# Side-chain swaps in a minibinder against an SCP2 domain-containing protein

The starting design is a helical minibinder of 92 residues, modelled against an SCP2 domain-containing protein from Parvularculaceae.

Target sequence: MEELLAQAGDYFRRRFDGVIRIEIDNASSAIWVDGRTEPPVVSMQAPENVSSDFCLWRTSSNTLTRILSPETRRLEGAYIAGRLAISGDMAVMSRLEIGEE

Starting design: SLYEELKEVLEEWLEFIIENNKINLSKEKRKKAVERGVKRVEEMLDGDEEDIKKAIKKFKEFKDNYIKGKKPEEVKFLKRFLLKEIKKEAKK

This is the structural model for those sequences.
């Protein structure tokens, strides 16, 4: 969990005006990414004043590690293959600015 | 083959995006954009055949949702991905 938190902190560098909750298969804790600030704040605790329909990611720890490794650029691939499930505030996904374009 | 199926679905999707966004792209560049898209999808999935089969299914659902006006934010996210590949080919 601590390594994934550090990876998420390095991955989410730009404000995206939303909140992502990352639920990891078989984990008791979730990762929250608060993109309402720059840089985003990554924590295991829910941010204050979060909309009830935040962007929800559900995936495995292995898939998440690949997504968060910027050299691999696996976000879109994980989604189209069904390894990452996204629900709730999907509009966040179009506002993400991940470094390699 | 699996590659031919992926190529067909991406070609249909790319033609649909080009028409609906009024993009001027020659027939030759359209063909090359499809080939680039196929290669990019394979790279993102590490050539995993089960993942590629799921991606083909997702692209078919995605096109259907676009036509029916369903799941607009999902459509926007994946359309942006395909547009990047079109733009890369147009740049050459």
């Amino acid at each position: 969990m601590e390594e994934l938190l550090a990876q998420a902190g390095d991955y989410f560098r730009r404000r995206f005006d939303g909140v992502i909750r990352i639920e990891i298969d078989n984990a008791s804790s979730a990762i929250w990414v608060d993109g309402r600030t720059e840089p985003p704040v990554v924590s295991m605790q829910a941010p204050e004043n979060v909309s009830s329909d935040f962007c929800l990611w559900r995936t495995s720890s292995n898939t998440l590690t690949r997504i968060l490794s910027p050299e691999t650029r696996r976000l879109e691939g994980a989604y189209i293959a069904g390894r990452l499930a996204i629900s709730g505030d999907m509009a966040v996904m179009s506002r993400l600015e991940i470094g390699e374009e | 083959s699996l590659y031919e199926e992926l190529k067909e679905v991406l070609e249909e999707w790319l033609e649909f995006i080009i028409e609906n966004n009024k993009i001027n792209l020659s027939k030759e560049k359209r063909k090359k954009a499809v080939e680039r898209g196929v290669k990019r999808v394979e790279e993102m999935l590490d050539g995993d055949e089960e993942d590629i089969k799921k991606a083909i299914k997702k692209f078919k659902e995605f096109k259907d949702n676009y036509i029916k006006g369903k799941k607009p934010e999902e459509v926007k996210f994946l359309k942006r991905f395909l547009l990047k590949e079109i733009k890369k080919e147009a740049k050459k």

The binder's second helix and the following loop meet target Arg74, Glu76 and Gly77. Its third helix covers target Ile80, Ala81 and Arg83, while its fourth lies across a largely nonpolar patch formed by target Tyr79, Met90 and Met93. All structures described here, and all gains, losses and neutral effects, are computational estimates rather than measurements. Each design is made from and compared with the template, the best design so far.

## 1. M44L/E73K

Binder Met44 touches target Glu76 and Gly77 and makes a backbone hydrogen bond to Arg74, while binder Glu73 rests on target Met90 and Ala91. For M44L/E73K, the model expects binding to fall. Leu44 keeps only target Gly77, and Lys73 only target Met90. Reduced contact at either site could account for the loss.

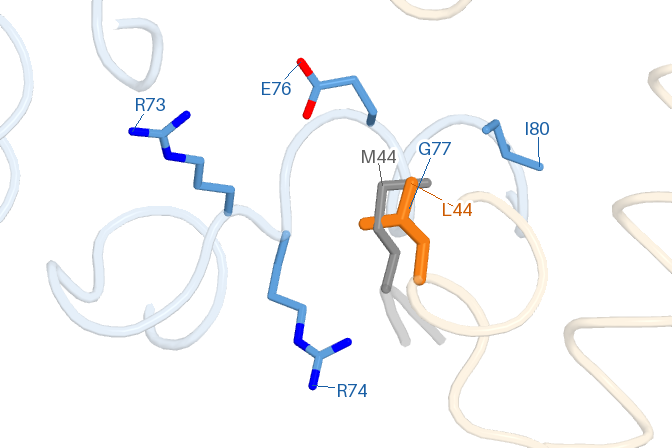
The M44L swap near target Arg74, Glu76 and Gly77, with the old side chain in gray, the new one in orange and target residues in blue. These views use one predicted model apiece and draw its polar contacts as dashes; only those that persist from model to model count as bonds in the text.

## 2. F77Y/L78K

Binder Phe77 sits among target Glu76, Tyr79, Met90 and Met93, and its neighbour Leu78 leans on target Tyr79. Once F77Y/L78K is introduced, the predicted interaction weakens. Tyr77 loses target Glu76, while Lys78 stays against target Tyr79. Both swaps add polarity at a mostly hydrophobic surface, which may be the cost.

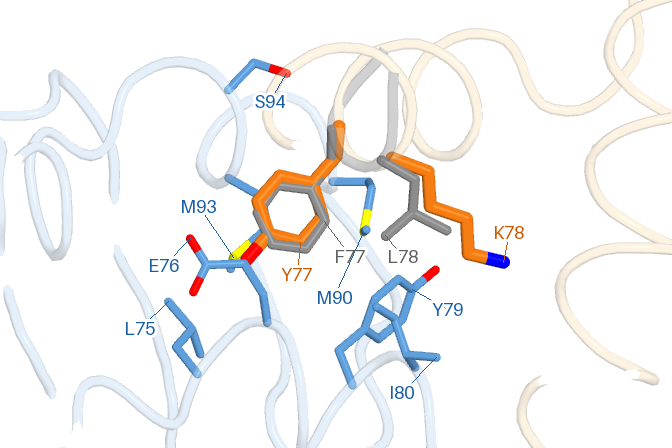
The F77Y/L78K swaps beside target Glu76, Tyr79, Met90 and Met93.

## 3. L45A

Binder Leu45, in the second helix, lies against target Gly77. With L45A, the computed affinity for the target falls. Ala45 makes a backbone hydrogen bond to target Arg83 instead, and binder Asp46 loses its salt bridge to target Arg74. The bulky nonpolar leucine probably helps position the adjoining loop.

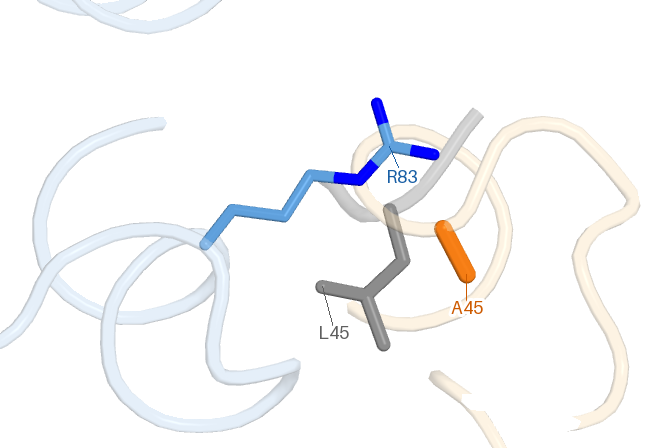
The L45A swap near target Arg83, with the old binder superimposed on the new pose.

## 4. D51N/K76I

Binder Asp51 touches target Ala81 and forms a salt bridge with Arg83, while binder Lys76 contacts target Ser94. Once D51N/K76I is introduced, the design is predicted to become a much weaker binder. Ile76 still meets target Ser94, but Asn51 retains only target Ala81, and binder Asp46 parts from target Arg74. Asparagine has aspartate's shape without its charge, so lost ion pairing is a plausible cause, although K76I may contribute.

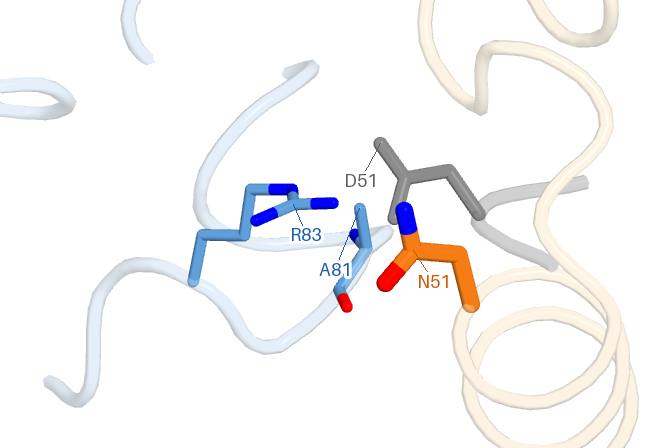
The D51N swap beside target Ala81 and Arg83.

## 5. A55M/F77I

Binder Ala55 faces target Ile80, and binder Phe77 occupies the patch around target Tyr79 and Met93. After A55M/F77I, the model suggests that the binder likely binds far more loosely. It cannot be placed reliably on the target, so no new contacts explain the result. Crowding at binder position 55 and loss of the ring at 77 are both possible causes.

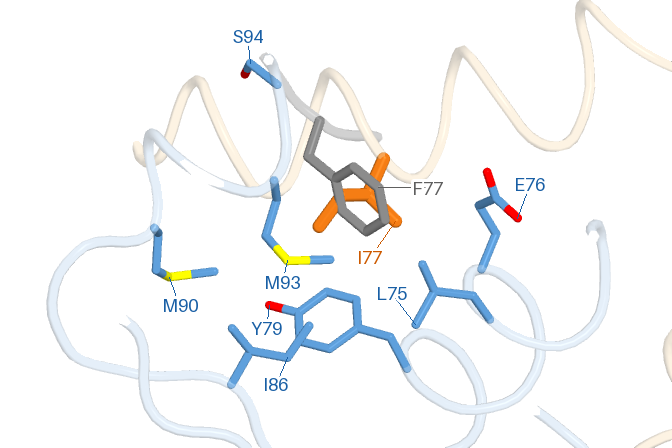
The F77I swap with target Tyr79, Ile86, Met90 and Met93.

## 6. D51Y/K54R

Binder Asp51 and Lys54 both touch target Ala81, with the aspartate also pairing with target Arg83. In comparison to the template, the binder carrying D51Y/K54R shows a loss of predicted affinity. The new side chains keep the same neighbours, but tyrosine cannot form the salt bridge. As in design 4, the missing charge is a likely factor.

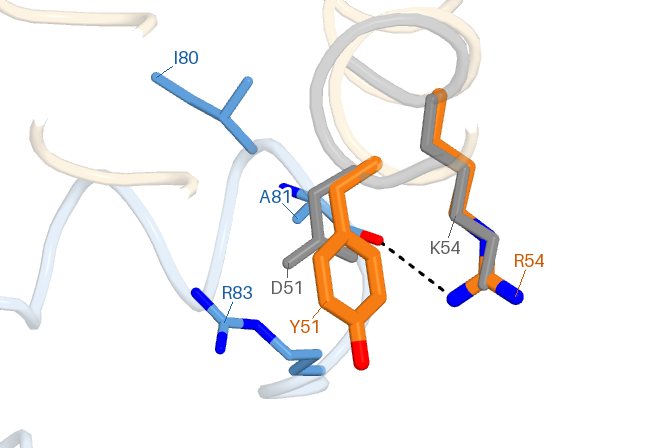
The D51Y/K54R swaps near target Ile80, Ala81 and Arg83.

## 7. E73F

Binder Glu73, in the fourth helix, contacts target Met90 and Ala91. For E73F, the model expects binding to fall sharply. Phe73 reaches target Met90 and Met93, but binder Lys76, Phe77 and Leu78 lose target Ser94, Met90 and Tyr79, respectively. The added ring may compete with its neighbours and unseat the helix, despite facing nonpolar residues.

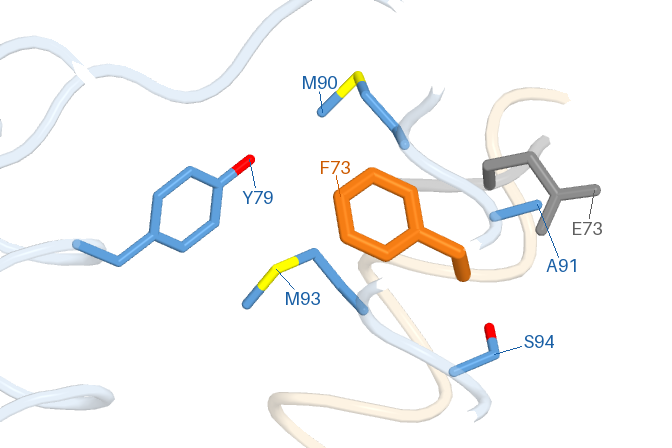
The E73F swap beside target Met90, Ala91 and Met93.

## 8. L78I

Binder Leu78 rests against the ring of target Tyr79. Once L78I is introduced, the modelled interaction strengthens. Ile78 touches both target Tyr79 and Ile80, and binder Asp48 gains a salt bridge with target Arg83. Branching nearer the backbone seems to fit this surface while preserving hydrophobic character. L78I is carried into the template.

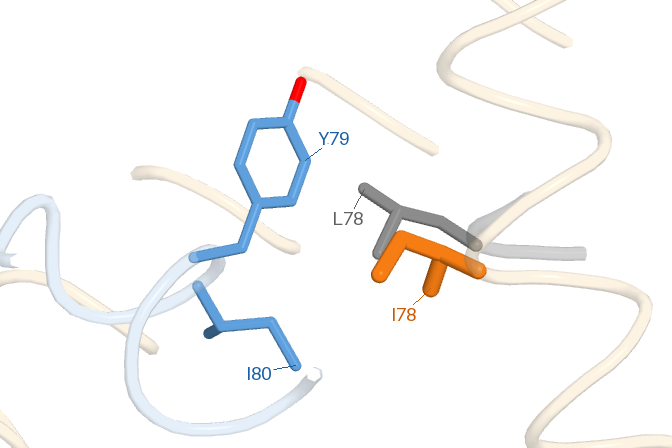
The L78I swap with target Tyr79 and Ile80.

## 9. K58R/F77L

Binder Lys58 lies along target Ile80, and binder Phe77 now contacts target Leu75, Glu76, Tyr79, Met90 and Met93. With K58R/F77L, the predicted affinity falls steeply. Arg58 hydrogen-bonds to the backbone of target Tyr79 and Ile80, but Leu77 reaches only target Tyr79 and Met93. The new bonds apparently cannot offset an underfilled hydrophobic patch, though neither swap is tested alone.

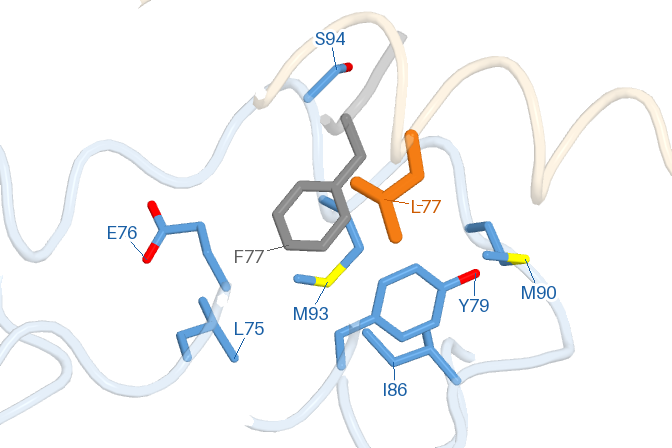
The F77L swap among target Leu75, Glu76, Tyr79, Met90 and Met93.

## 10. F77L/F81M

Binder Phe77 covers the same patch, and Phe81, a helical turn away, touches target Glu76. Once F77L/F81M is introduced, the design becomes a far weaker binder in the model. Met81 adds contact with target Ile80, while Leu77 keeps only target Tyr79. The recurring loss with different partner swaps suggests that binder position 77 needs a large ring.

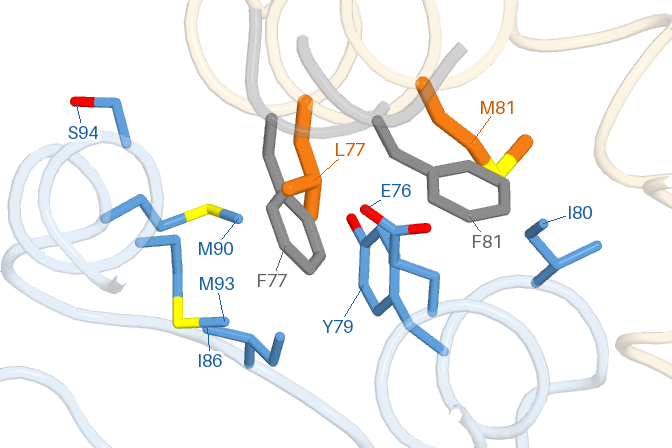
The F77L/F81M swaps near target Glu76, Tyr79, Ile80 and Met93.

## 11. F77W/K84R

Binder Phe77 spans the surface between target Leu75 and Met93, whereas binder Lys84 only grazes target Glu100. After F77W/K84R, the binder likely binds tighter, according to the prediction. Trp77 keeps the phenylalanine's contacts, extends to target Ile86 and makes a backbone hydrogen bond to target Ser94. Arg84 forms a salt bridge with target Glu100, despite lying near the positive target Arg73. Fuller packing and the ion pair may both help, and both swaps enter the template.

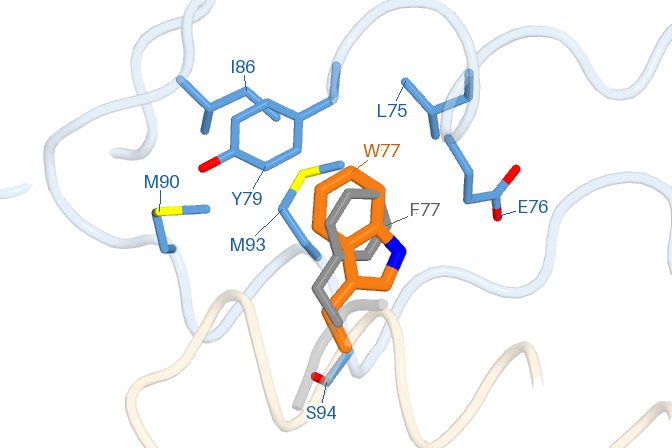
The F77W swap among target Tyr79, Ile86, Met90, Met93 and Ser94.

## 12. I23V/F59L

Binder Ile23 lies in a loop without lasting target contact, and binder Phe59 touches target Ile80. In comparison to the template, the binder carrying I23V/F59L shows a gain in computed affinity. Val23 remains out of contact and Leu59 stays on target Ile80, which binder Ala55 now touches and hydrogen-bonds to, backbone to backbone. Binder Met44 also regains its bond to target Arg74. The smaller leucine may let the third helix settle closer, although a role for I23V cannot be excluded. Both swaps are kept.

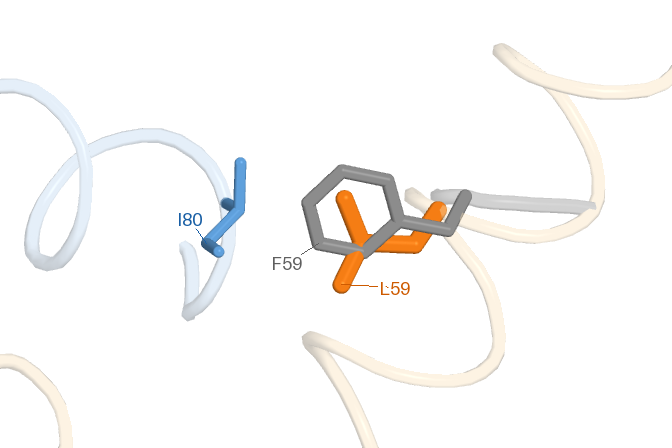
The F59L swap beside target Ile80.

## 13. D51Y/K58R

Binder Asp51 pairs with target Arg83, and binder Lys58 contacts target Ile80. For D51Y/K58R, the model expects a large drop in binding. Arg58 gains hydrogen bonds to target Tyr79, and Tyr51 still touches target Ala81 and Arg83. However, that arginine loses its salt bridges to binder positions 48 and 51, which probably outweighs the additions.

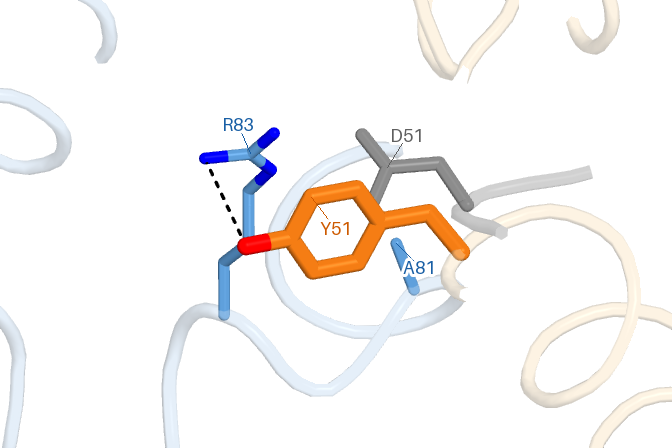
The D51Y swap next to target Ala81 and Arg83.

## 14. R40N/D51Y

Binder Arg40 sits near the similarly charged target Arg73, while binder Asp51 meets target Ala81 and Arg83. Once R40N/D51Y is introduced, the predicted interaction weakens greatly. Asn40 hydrogen-bonds to the backbone of target Gly77, and Tyr51 lies against target Gly82 and Arg83. The salt bridges from binder positions 48 and 51 vanish again, and any relief of repulsion seems too small to compensate.

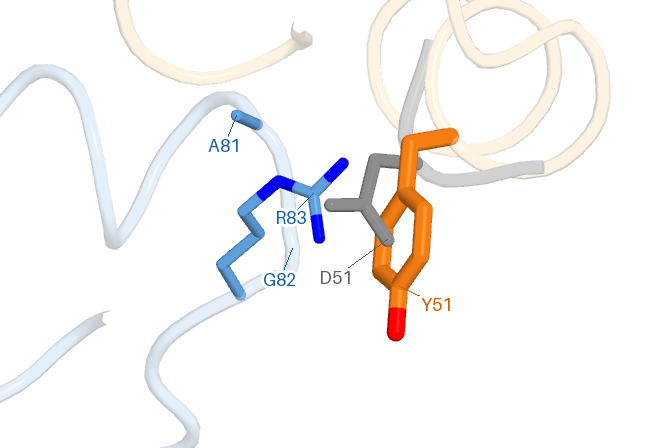
The D51Y swap near target Ala81, Gly82 and Arg83, with the old binder superimposed on the new pose.

## 15. E74K/L82M

Binder Glu74 hydrogen-bonds to target Tyr79 and touches Met90, whereas binder Leu82 has no persistent contact. With E74K/L82M, the computed affinity stays about where it was. Lys74 loses the hydrogen bond but still lies against both target residues, and Met82 remains off the interface. The aliphatic stem at binder position 74 may therefore matter more than its charge. The template is unchanged.

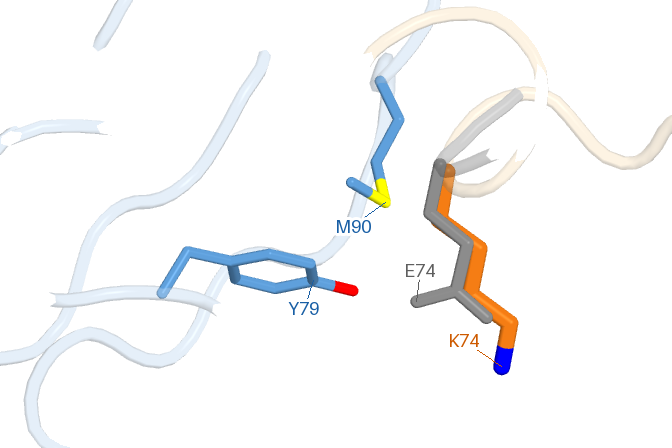
The E74K swap beside target Tyr79 and Met90.

## 16. L45D/D46Q

Binder Leu45 now touches target Ile80, and binder Asp46 forms salt bridges with target Arg66 and Arg74. Once L45D/D46Q is introduced, the design is expected to be a much weaker binder. Asp45 pairs with target Arg83 as binder Asp48 lets go of it, and Gln46 merely brushes the same arginine. Moving the negative charge by one position appears to sacrifice both a hydrophobic contact and well-placed ion pairs.

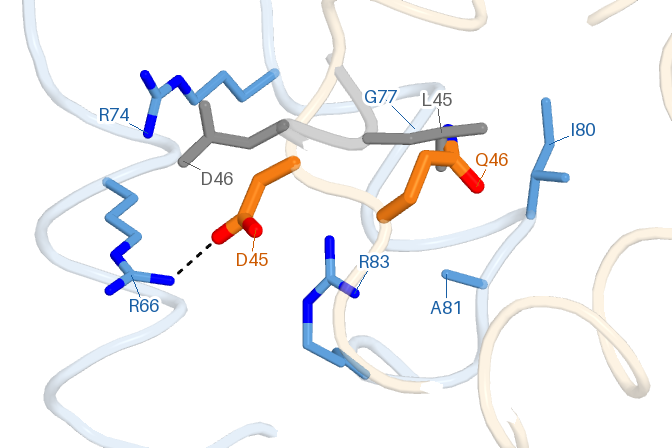
The L45D/D46Q swaps with target Arg66, Arg74, Ile80 and Arg83.

## What the target asks of a binder

The best design overall is design 12, which carries I23V/F59L/F77W/L78I/K84R. It is predicted to bind far better than the starting design, and its interface is modelled with confidence.

Final sequence: SLYEELKEVLEEWLEFIIENNKVNLSKEKRKKAVERGVKRVEEMLDGDEEDIKKAIKKLKEFKDNYIKGKKPEEVKWIKRFLLREIKKEAKK

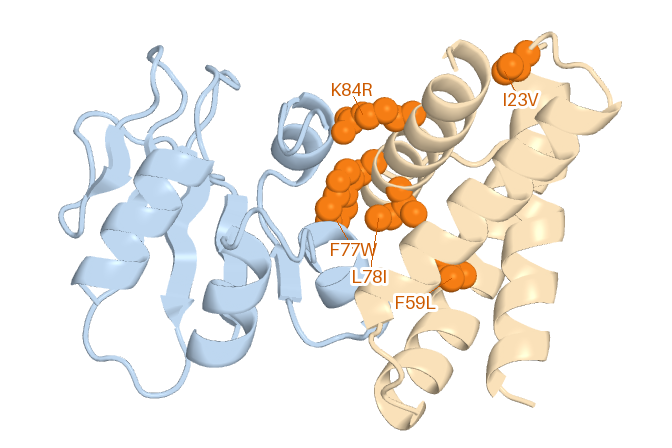
The whole final complex, with the target in pale blue, the binder in pale orange and side chains that differ from the start as orange spheres.

The predictions favor a hydrophobic centre bordered by precisely placed charges. At the centre, binder position 77 suits a large aromatic, with tryptophan reaching target Tyr79, Ile86, Met90 and Met93. Around target Ile80, the favored binder has isoleucine at 78, leucines at 45 and 59, and a small alanine at 55. At the border, binder aspartates at 46, 48 and 51 meet target Arg66, Arg74 and Arg83, and binder Arg84 can reach target Glu100. Of the retained swaps, only L78I is assessed alone.

The predictions disfavor alanine at binder position 45 and phenylalanine at 73. Less directly, since the evidence comes from paired swaps, they argue against an aliphatic residue at 77, added polarity at 77 and 78, and removal of the negative charge at 46 or 51.